Designing a minibinder for a Thermanaerothrix MarR-type protein

The target is an HTH MarR-type domain-containing protein from Thermanaerothrix.

Target sequence: MTADLEHCVQEVVDVVMGVSRVIRSQMRRHRDPRMSVPQFRALIFIRRQMASVSDLAEHLGLTRPTTTALVDKLVRMGWVERVGDARDRRRVRLRLTQAGEAILAAAQARTQTYFLSLLAGLSPSERDCVLQAMQILRRSVLTEAPEVPSRIEGEVA

Starting binder: MTERKREKIEKKERLMEEKAREFYRKSGGKSDEEYDAIFDDFMEELNRIYQAYLDAKDEYYKSLLNA

Predicted complex (target, then binder):
């Protein structure tokens, strides 16, 4: 039978993982063509947190010198800036500029437009069903979510 | 079961390191224009390898979840 709790959990995990993959793929596809995929992932990571180059290198799976060269280019393009800690110059952090934020927002908007086209054919009742399912997941998983271990592999982001 | 998938990841990591070392050898002491051209070539090549690297990691983690 397909209605038990274990099956429901399996479907939620499988579908959410699949949709997340599509979102990330579309974000990469709609990125500004002047940047590479690792540079694009760097911008997303930096937007999420005030990262050091070492943090970024670990996230990207690249060496620190390679990550430094990549960040240097992003700084020269005007998308990233380095922010120093006044008390410890060795604590250089990375932050998006306004232009860097705009580049990611543009990719996000194009990704949302893609999803509008995918879902445009839903009947009103199907749309309501999806909305109800998402509301249930939000209150069940996101509102009372435990301390997040990051969805197993932060590289999925 | 996942050993082959892990080897694919490691191979991509080595290719990226090899290209990075090549970039550092070529880019030392160059004018800004020469450096930019060398960097753009490196990043174009790195971008292809990196996409395969991400795909290999995704396959590996899928296999862990299914095992």
């Amino acid at each position: 039978m397909t209605a038990d709790l274990e099956h429901c959990v399996q479907e939620v995990v499988d579908v959410v993982m699949g949709v997340s993959r599509v979102i990330r793929s579309q974000m990469r596809r709609h990125r500004d063509p002047r940047m590479s995929v690792p540079q694009f992932r760097a911008l997303i990571f930096i937007r999420r947190q005030m990262a050091s180059v070492s943090d970024l290198a670990e996230h990207l799976g690249l060496t620190r010198p390679t990550t430094t060269a990549l960040v240097d280019k992003l700084v020269r393009m005007g998308w990233v800036e380095r922010v120093g800690d006044a008390r410890d110059r060795r604590r250089v952090r990375l932050r998006l500029t306004q232009a860097g934020e705009a580049i990611l927002a543009a990719a996000q908007a194009r990704t949302q437009t893609y999803f509008l086209s995918l879902l445009a054919g839903l009947s009103p009742s199907e749309r309501d069903c999806v909305l109800q399912a998402m509301q249930i997941l939000r209150r069940s998983v996101l509102t009372e979510a435990p301390e997040v271990p990051s969805r197993i592999e932060g590289e999925v982001a | 079961m996942t050993e082959r998938k892990r080897e694919k990841i490691e191979k991509k990591e080595r290719l990226m390191e090899e290209k990075a070392r090549e970039f550092y050898r070529k880019s030392g002491g160059k004018s800004d224009e020469e450096y930019d051209a060398i960097f753009d070539d490196f990043m174009e090549e790195l971008n292809r390898i990196y996409q395969a690297y991400l795909d290999a990691k995704d396959e590996y983690y899928k296999s862990l979840l299914n095992a």

Every structure and binding effect described here is computed rather than measured.

The first design puts aspartate in place of the binder's Tyr53, which grazes the target's Leu60 and Gly61. Is it a tighter or a looser binder than the baseline, our best design so far and for now the starting one? Far looser, by prediction, with no reliable bound arrangement. Such slight contact hardly explains this, though the ring may also support the binder's own fold.

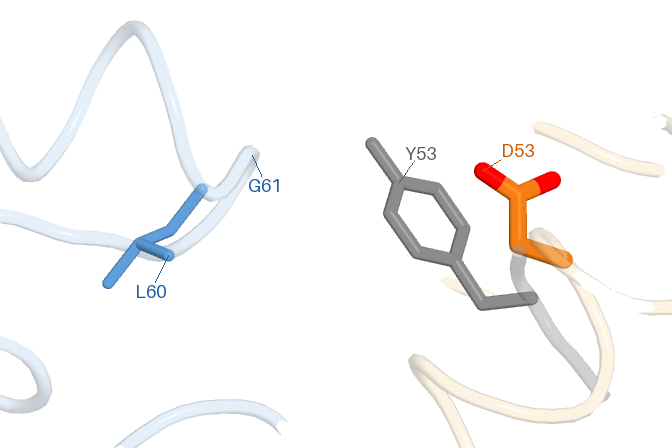
Aspartate in place of Tyr53, overlaid on the earlier pose near the target's Leu60 and Gly61, with old side chains gray, new ones orange and target residues blue. Here and below, any dashes link polar atoms that lie close in one sampled model; some don't hold up in repeat predictions, and the text doesn't count them.

Now take methionine in place of Phe23, which brushes the target's Ala69, and glutamate in place of Asp36, which forms a salt bridge with the target's Arg76. What does the pair do to binding? It greatly weakens predicted binding, leaving the docking uncertain. Glutamate keeps the charge but lengthens its reach, while methionine gives up a rigid ring. Either could be responsible.

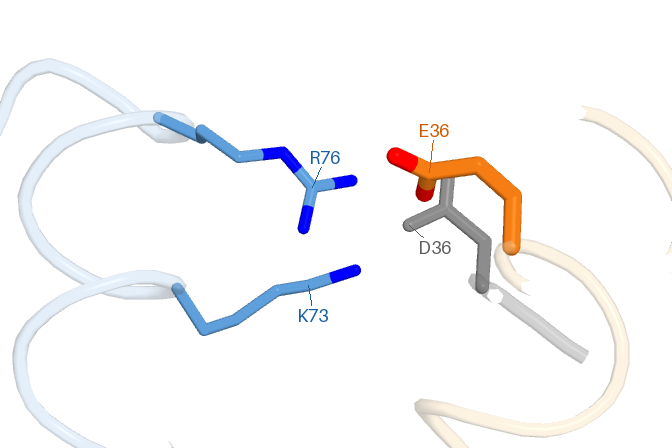
Glutamate in place of Asp36, overlaid on the earlier pose beside the target's Lys73 and Arg76.

The binder's Leu54 rests against the target's Arg41. Would valine in its place make any difference? Yes, binding is expected to be much weaker, and no convincing complex emerges. Valine is shorter and less comfortable in a helix, so it may fail to cover the arginine's hydrocarbon stem.

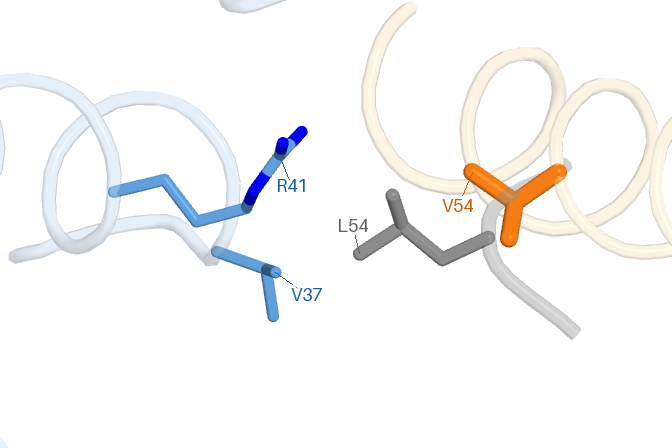
Valine in place of Leu54, near the target's Val37 and Arg41.

Tyr50 nestles among the target's Val37, Pro38, Arg41, Leu60 and Leu62, hydrogen bonding to Arg41 and the backbone of Leu60. How does binding fare with glutamine in its place? It is severely impaired in the prediction, with no settled placement. Glutamine can form hydrogen bonds, but probably cannot fill this largely nonpolar site as a ring does.

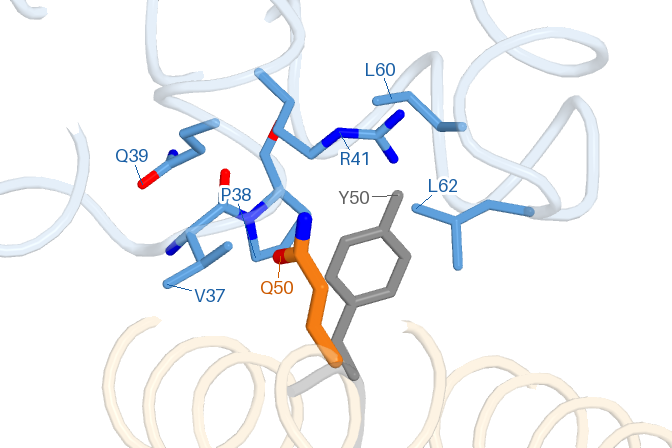
Glutamine in place of Tyr50, overlaid on the earlier pose among the target's Val37, Pro38, Gln39, Arg41, Leu60 and Leu62.

Tyr24 lies on the target's Pro65 and hydrogen bonds to the backbone of Pro65 and Thr66, while Asp40 pairs with the target's Lys73. How do arginine in place of Tyr24 and asparagine in place of Asp40 alter the interaction? The modelled interaction is sharply diminished, and the binder's position becomes doubtful. A ring and a negative charge vanish together, so we cannot apportion the loss.

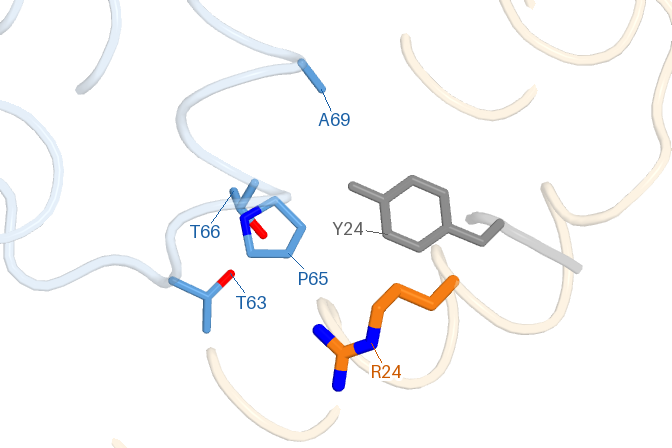
Arginine in place of Tyr24, near the target's Thr63, Pro65, Thr66 and Ala69.

Suppose only Asp40, the partner of the target's Lys73, changes, this time to tyrosine. Tighter or looser? Much looser, the prediction says, again without a dependable complex. Both replacements at this position remove the acid, which suggests that the salt bridge matters, although tyrosine's bulk could also interfere.

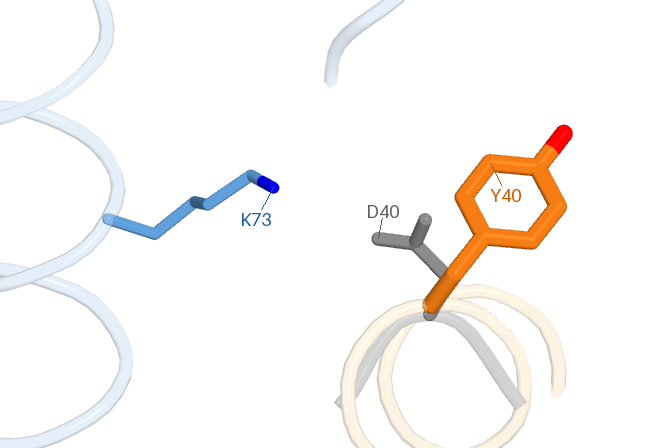
Tyrosine in place of Asp40, overlaid on the earlier pose beside the target's Lys73.

The binder's Lys62 sits close to another positive charge, the target's Arg21. What does leucine in its place do? It strengthens predicted binding. The leucine settles against the target's Met17, so the swap probably both relieves repulsion and adds hydrophobic contact. This design becomes the baseline.

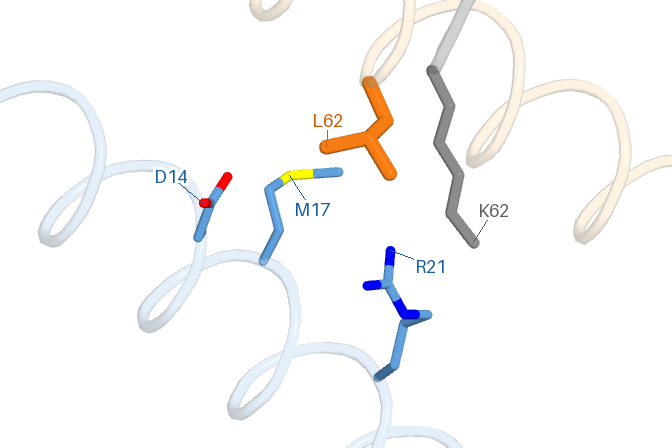
Leucine in place of the binder's Lys62, near the target's Asp14, Met17 and Arg21.

Asn47 touches the target's Ser36 and Val37 and hydrogen bonds to the latter's backbone. Would tryptophan in its place bind any differently? Yes, far more weakly by computation, with no trustworthy docking. A large ring is probably a poor substitute for a small amide fitted closely against the backbone.

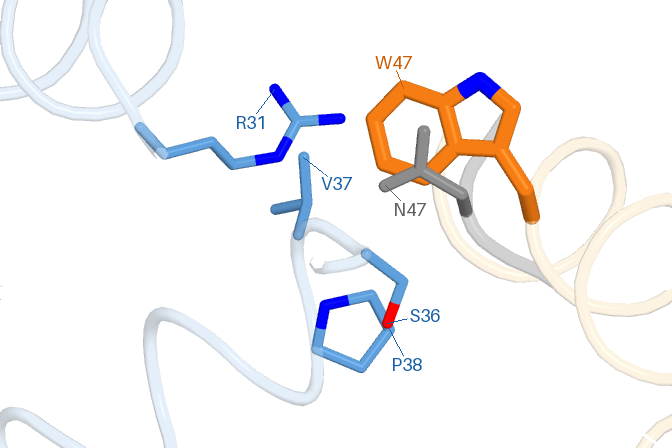
Tryptophan in place of Asn47, near the target's Arg31, Ser36, Val37 and Pro38.

Leu46 only just reaches the target's Pro38, Leu62 and Thr66. What becomes of binding with histidine in its place? Predicted binding is badly impaired, and the complex is left unresolved. Histidine's polar nitrogens may be costly to bury in these mostly nonpolar surroundings.

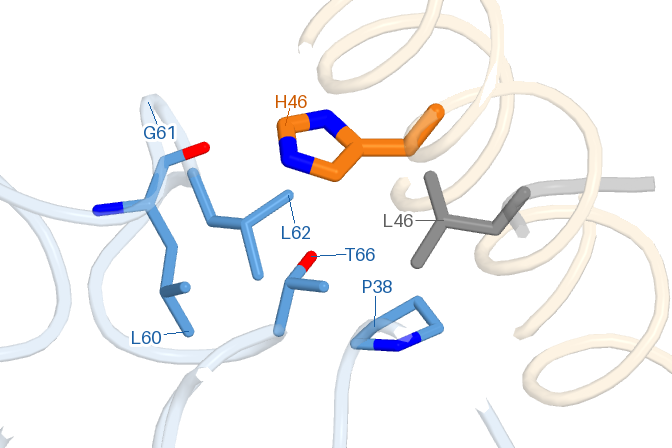
Histidine in place of Leu46, near the target's Pro38, Leu60, Gly61, Leu62 and Thr66.

Return to Asn47, with its hold on the target's Ser36 and Val37. How does glutamine in its place alter the interaction? The computed interaction is diminished. Glutamine keeps the Ser36 contact and the backbone bond, and adds a hydrogen bond to the target's Arg31, while the binder's Gln51 gains one to Arg28 of the target. Yet both binder residues stop packing against Val37. Snug fit seems to count for more here than extra hydrogen bonds.

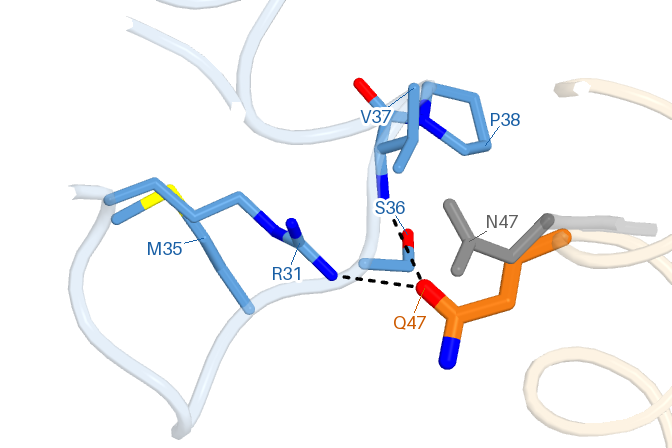
Glutamine in place of Asn47, near the target's Arg31, Met35, Ser36, Val37 and Pro38.

Ala20 makes glancing contact with the target's Thr66. With leucine in its place, is the binder tighter or looser? It is predicted to be far looser, with no clear binding mode. Leucine's branched shape may fit poorly here, but the contacts do not establish a cause.

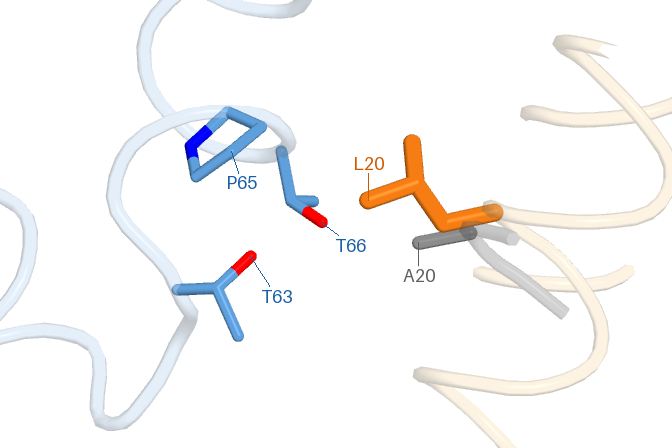
Leucine in place of Ala20, near the target's Thr63, Pro65 and Thr66.

Phe39 lies against the target's Ala69, Leu70 and Lys73. What does tryptophan in its place do? It weakens modelled binding. The new ring touches the same residues, but Lys73 trades its salt bridge with the binder's Asp40 for one with Asp36. The larger ring may be nudging the lysine away from a more useful partner.

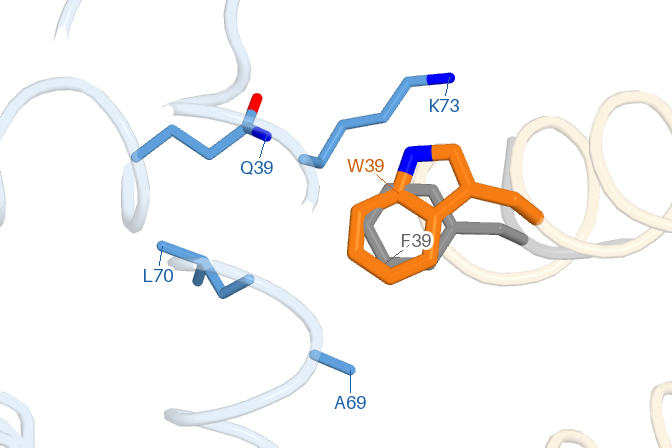
Tryptophan in place of Phe39, near the target's Gln39, Ala69, Leu70 and Lys73.

The binder's Ala52 has no lasting contact with the target. Would aspartate in its place change anything? Yes, the design is expected to bind more strongly, and it becomes the baseline, retaining Leu62. The aspartate makes no lasting contact either, so contacts cannot explain the gain. Longer-range attraction to this arginine-rich target is one possibility.

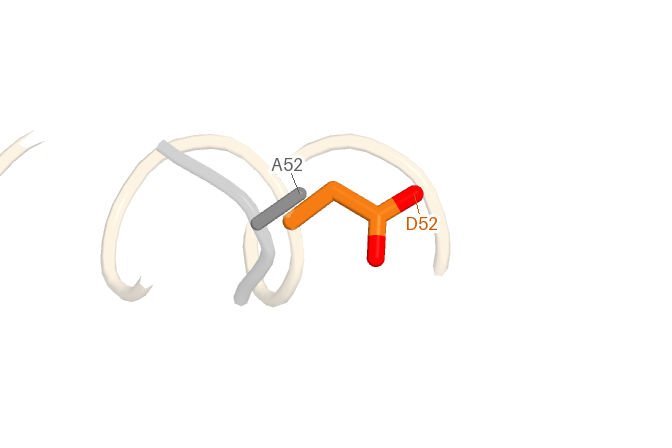
Aspartate in place of Ala52, with no target residue near enough to be shown.

Next come phenylalanine in place of Leu46, which skims the target's Pro38, Leu62 and Thr66, and isoleucine in place of Gln51, which touches the target's Val37. How does binding fare? It improves in the prediction, and both swaps join the baseline. Phe46 packs properly against all three neighbours, and Ile51 meets the target's Arg28 as well as Val37. Elsewhere, the binder's Ala20 closes onto the target's Thr66, and the target's Ala69 exchanges contact with Phe39 for contact with Phe23 and a backbone hydrogen bond from Tyr24. Fuller hydrophobic packing is the likely reason, though neither swap can be credited alone.

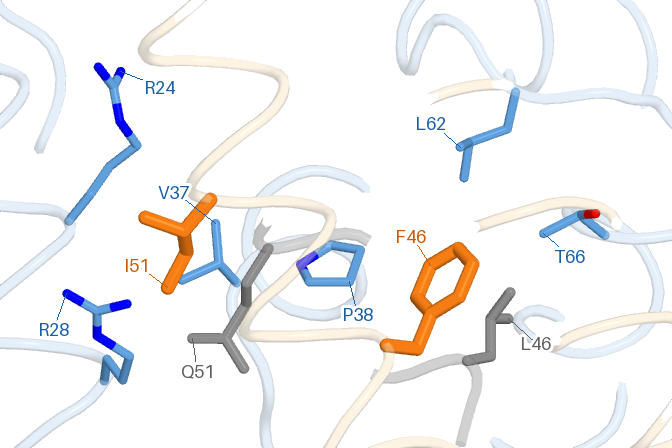
Phenylalanine in place of Leu46 and isoleucine in place of Gln51, near the target's Arg24, Arg28, Val37, Pro38, Leu62 and Thr66.

Ala20 now rests on the target's Thr66. How does phenylalanine in its place alter the interaction? The predicted interaction is essentially unaltered, so the baseline stands. The ring touches the target's Pro65 and Thr66, and Phe39 regains the target's Ala69, but Phe23 loses Ala69 and Tyr24 loses its hold on Pro65. These changes appear to cancel. Size alone therefore seems not to explain leucine's result here, although that swap was made on an earlier baseline.

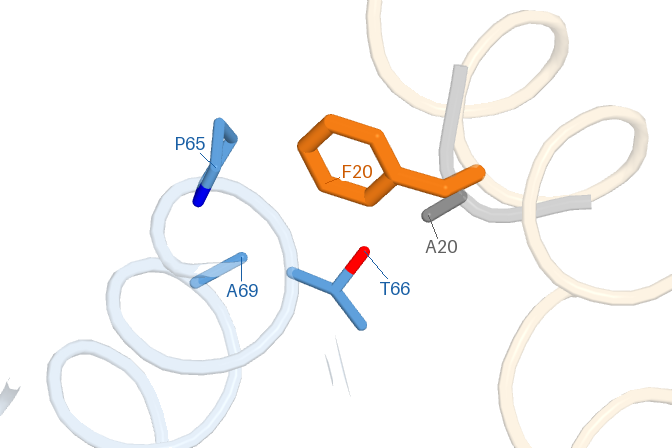
Phenylalanine in place of Ala20, near the target's Pro65, Thr66 and Ala69.

In the current baseline, Phe42 has no consistent contact with the target. Is a design with tryptophan in its place tighter or looser? Neither; computed affinity roughly matches the baseline, which we keep. Tryptophan reaches the target's Thr66 and Ala69, but covering residues the binder already touches apparently adds little.

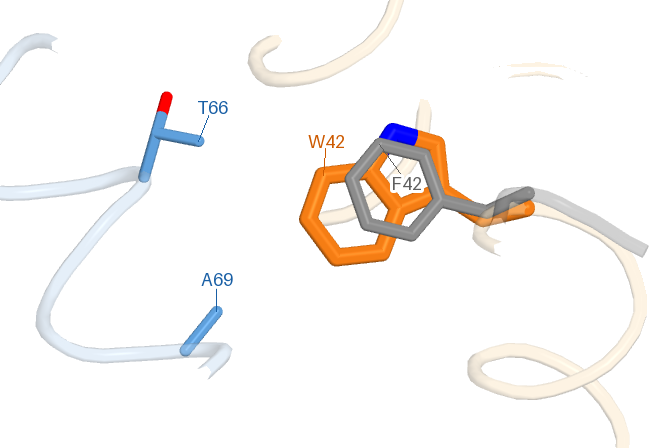
Tryptophan in place of Phe42, near the target's Thr66 and Ala69.

The best design overall thus carries Phe46, Ile51, Asp52 and Leu62. It is predicted to bind far better than the starting binder, with a confidently modelled interface.

Final binder: MTERKREKIEKKERLMEEKAREFYRKSGGKSDEEYDAIFDDFMEEFNRIYIDYLDAKDEYYLSLLNA

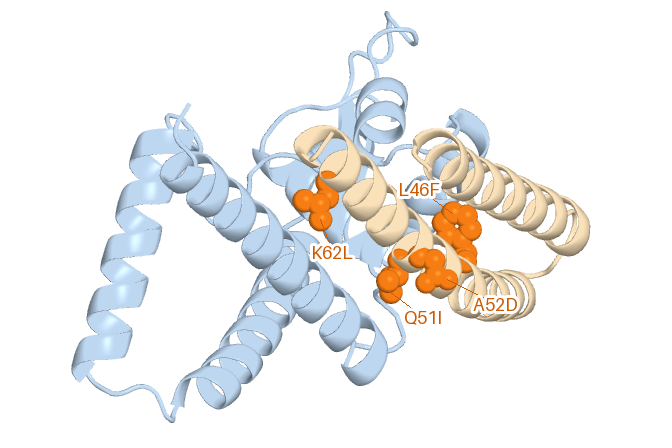
The final complex, with the target pale blue, the binder pale orange and side chains that differ from the start as orange spheres.

So what does this target want? The predictions favor a hydrophobic centre around its Val37, Pro38 and Leu62. There the binder's Tyr50 supplies both a ring and hydrogen bonds, with Phe46 and Ile51, tested only together, alongside. They favor compact asparagine at binder position 47 against the target's backbone, leucine at 54 against the target's Arg24 and Arg41, and leucine at 62 against its Met17. They also favor keeping Tyr53, which finally hydrogen bonds to the backbone of the target's Gly61, and Phe39 beside the target's Lys73. Tyr24 covers the target's Pro65 and Ala69, though it was never changed alone.

Around this centre, the predictions favor acids facing the target's positive charges: Asp40 for Lys73 and, less directly supported, Asp32 and Asp36 for Arg76 and Asp55 and Asp58 for Arg24. Asp52 helps without touching. They argue against a positive charge near the target's Arg21, polar replacements at binder positions 46, 50 and 53, larger side chains at 39 and 47, valine at 54 and leucine at 20. Extra contacts appear to be worth little when they displace those already in place.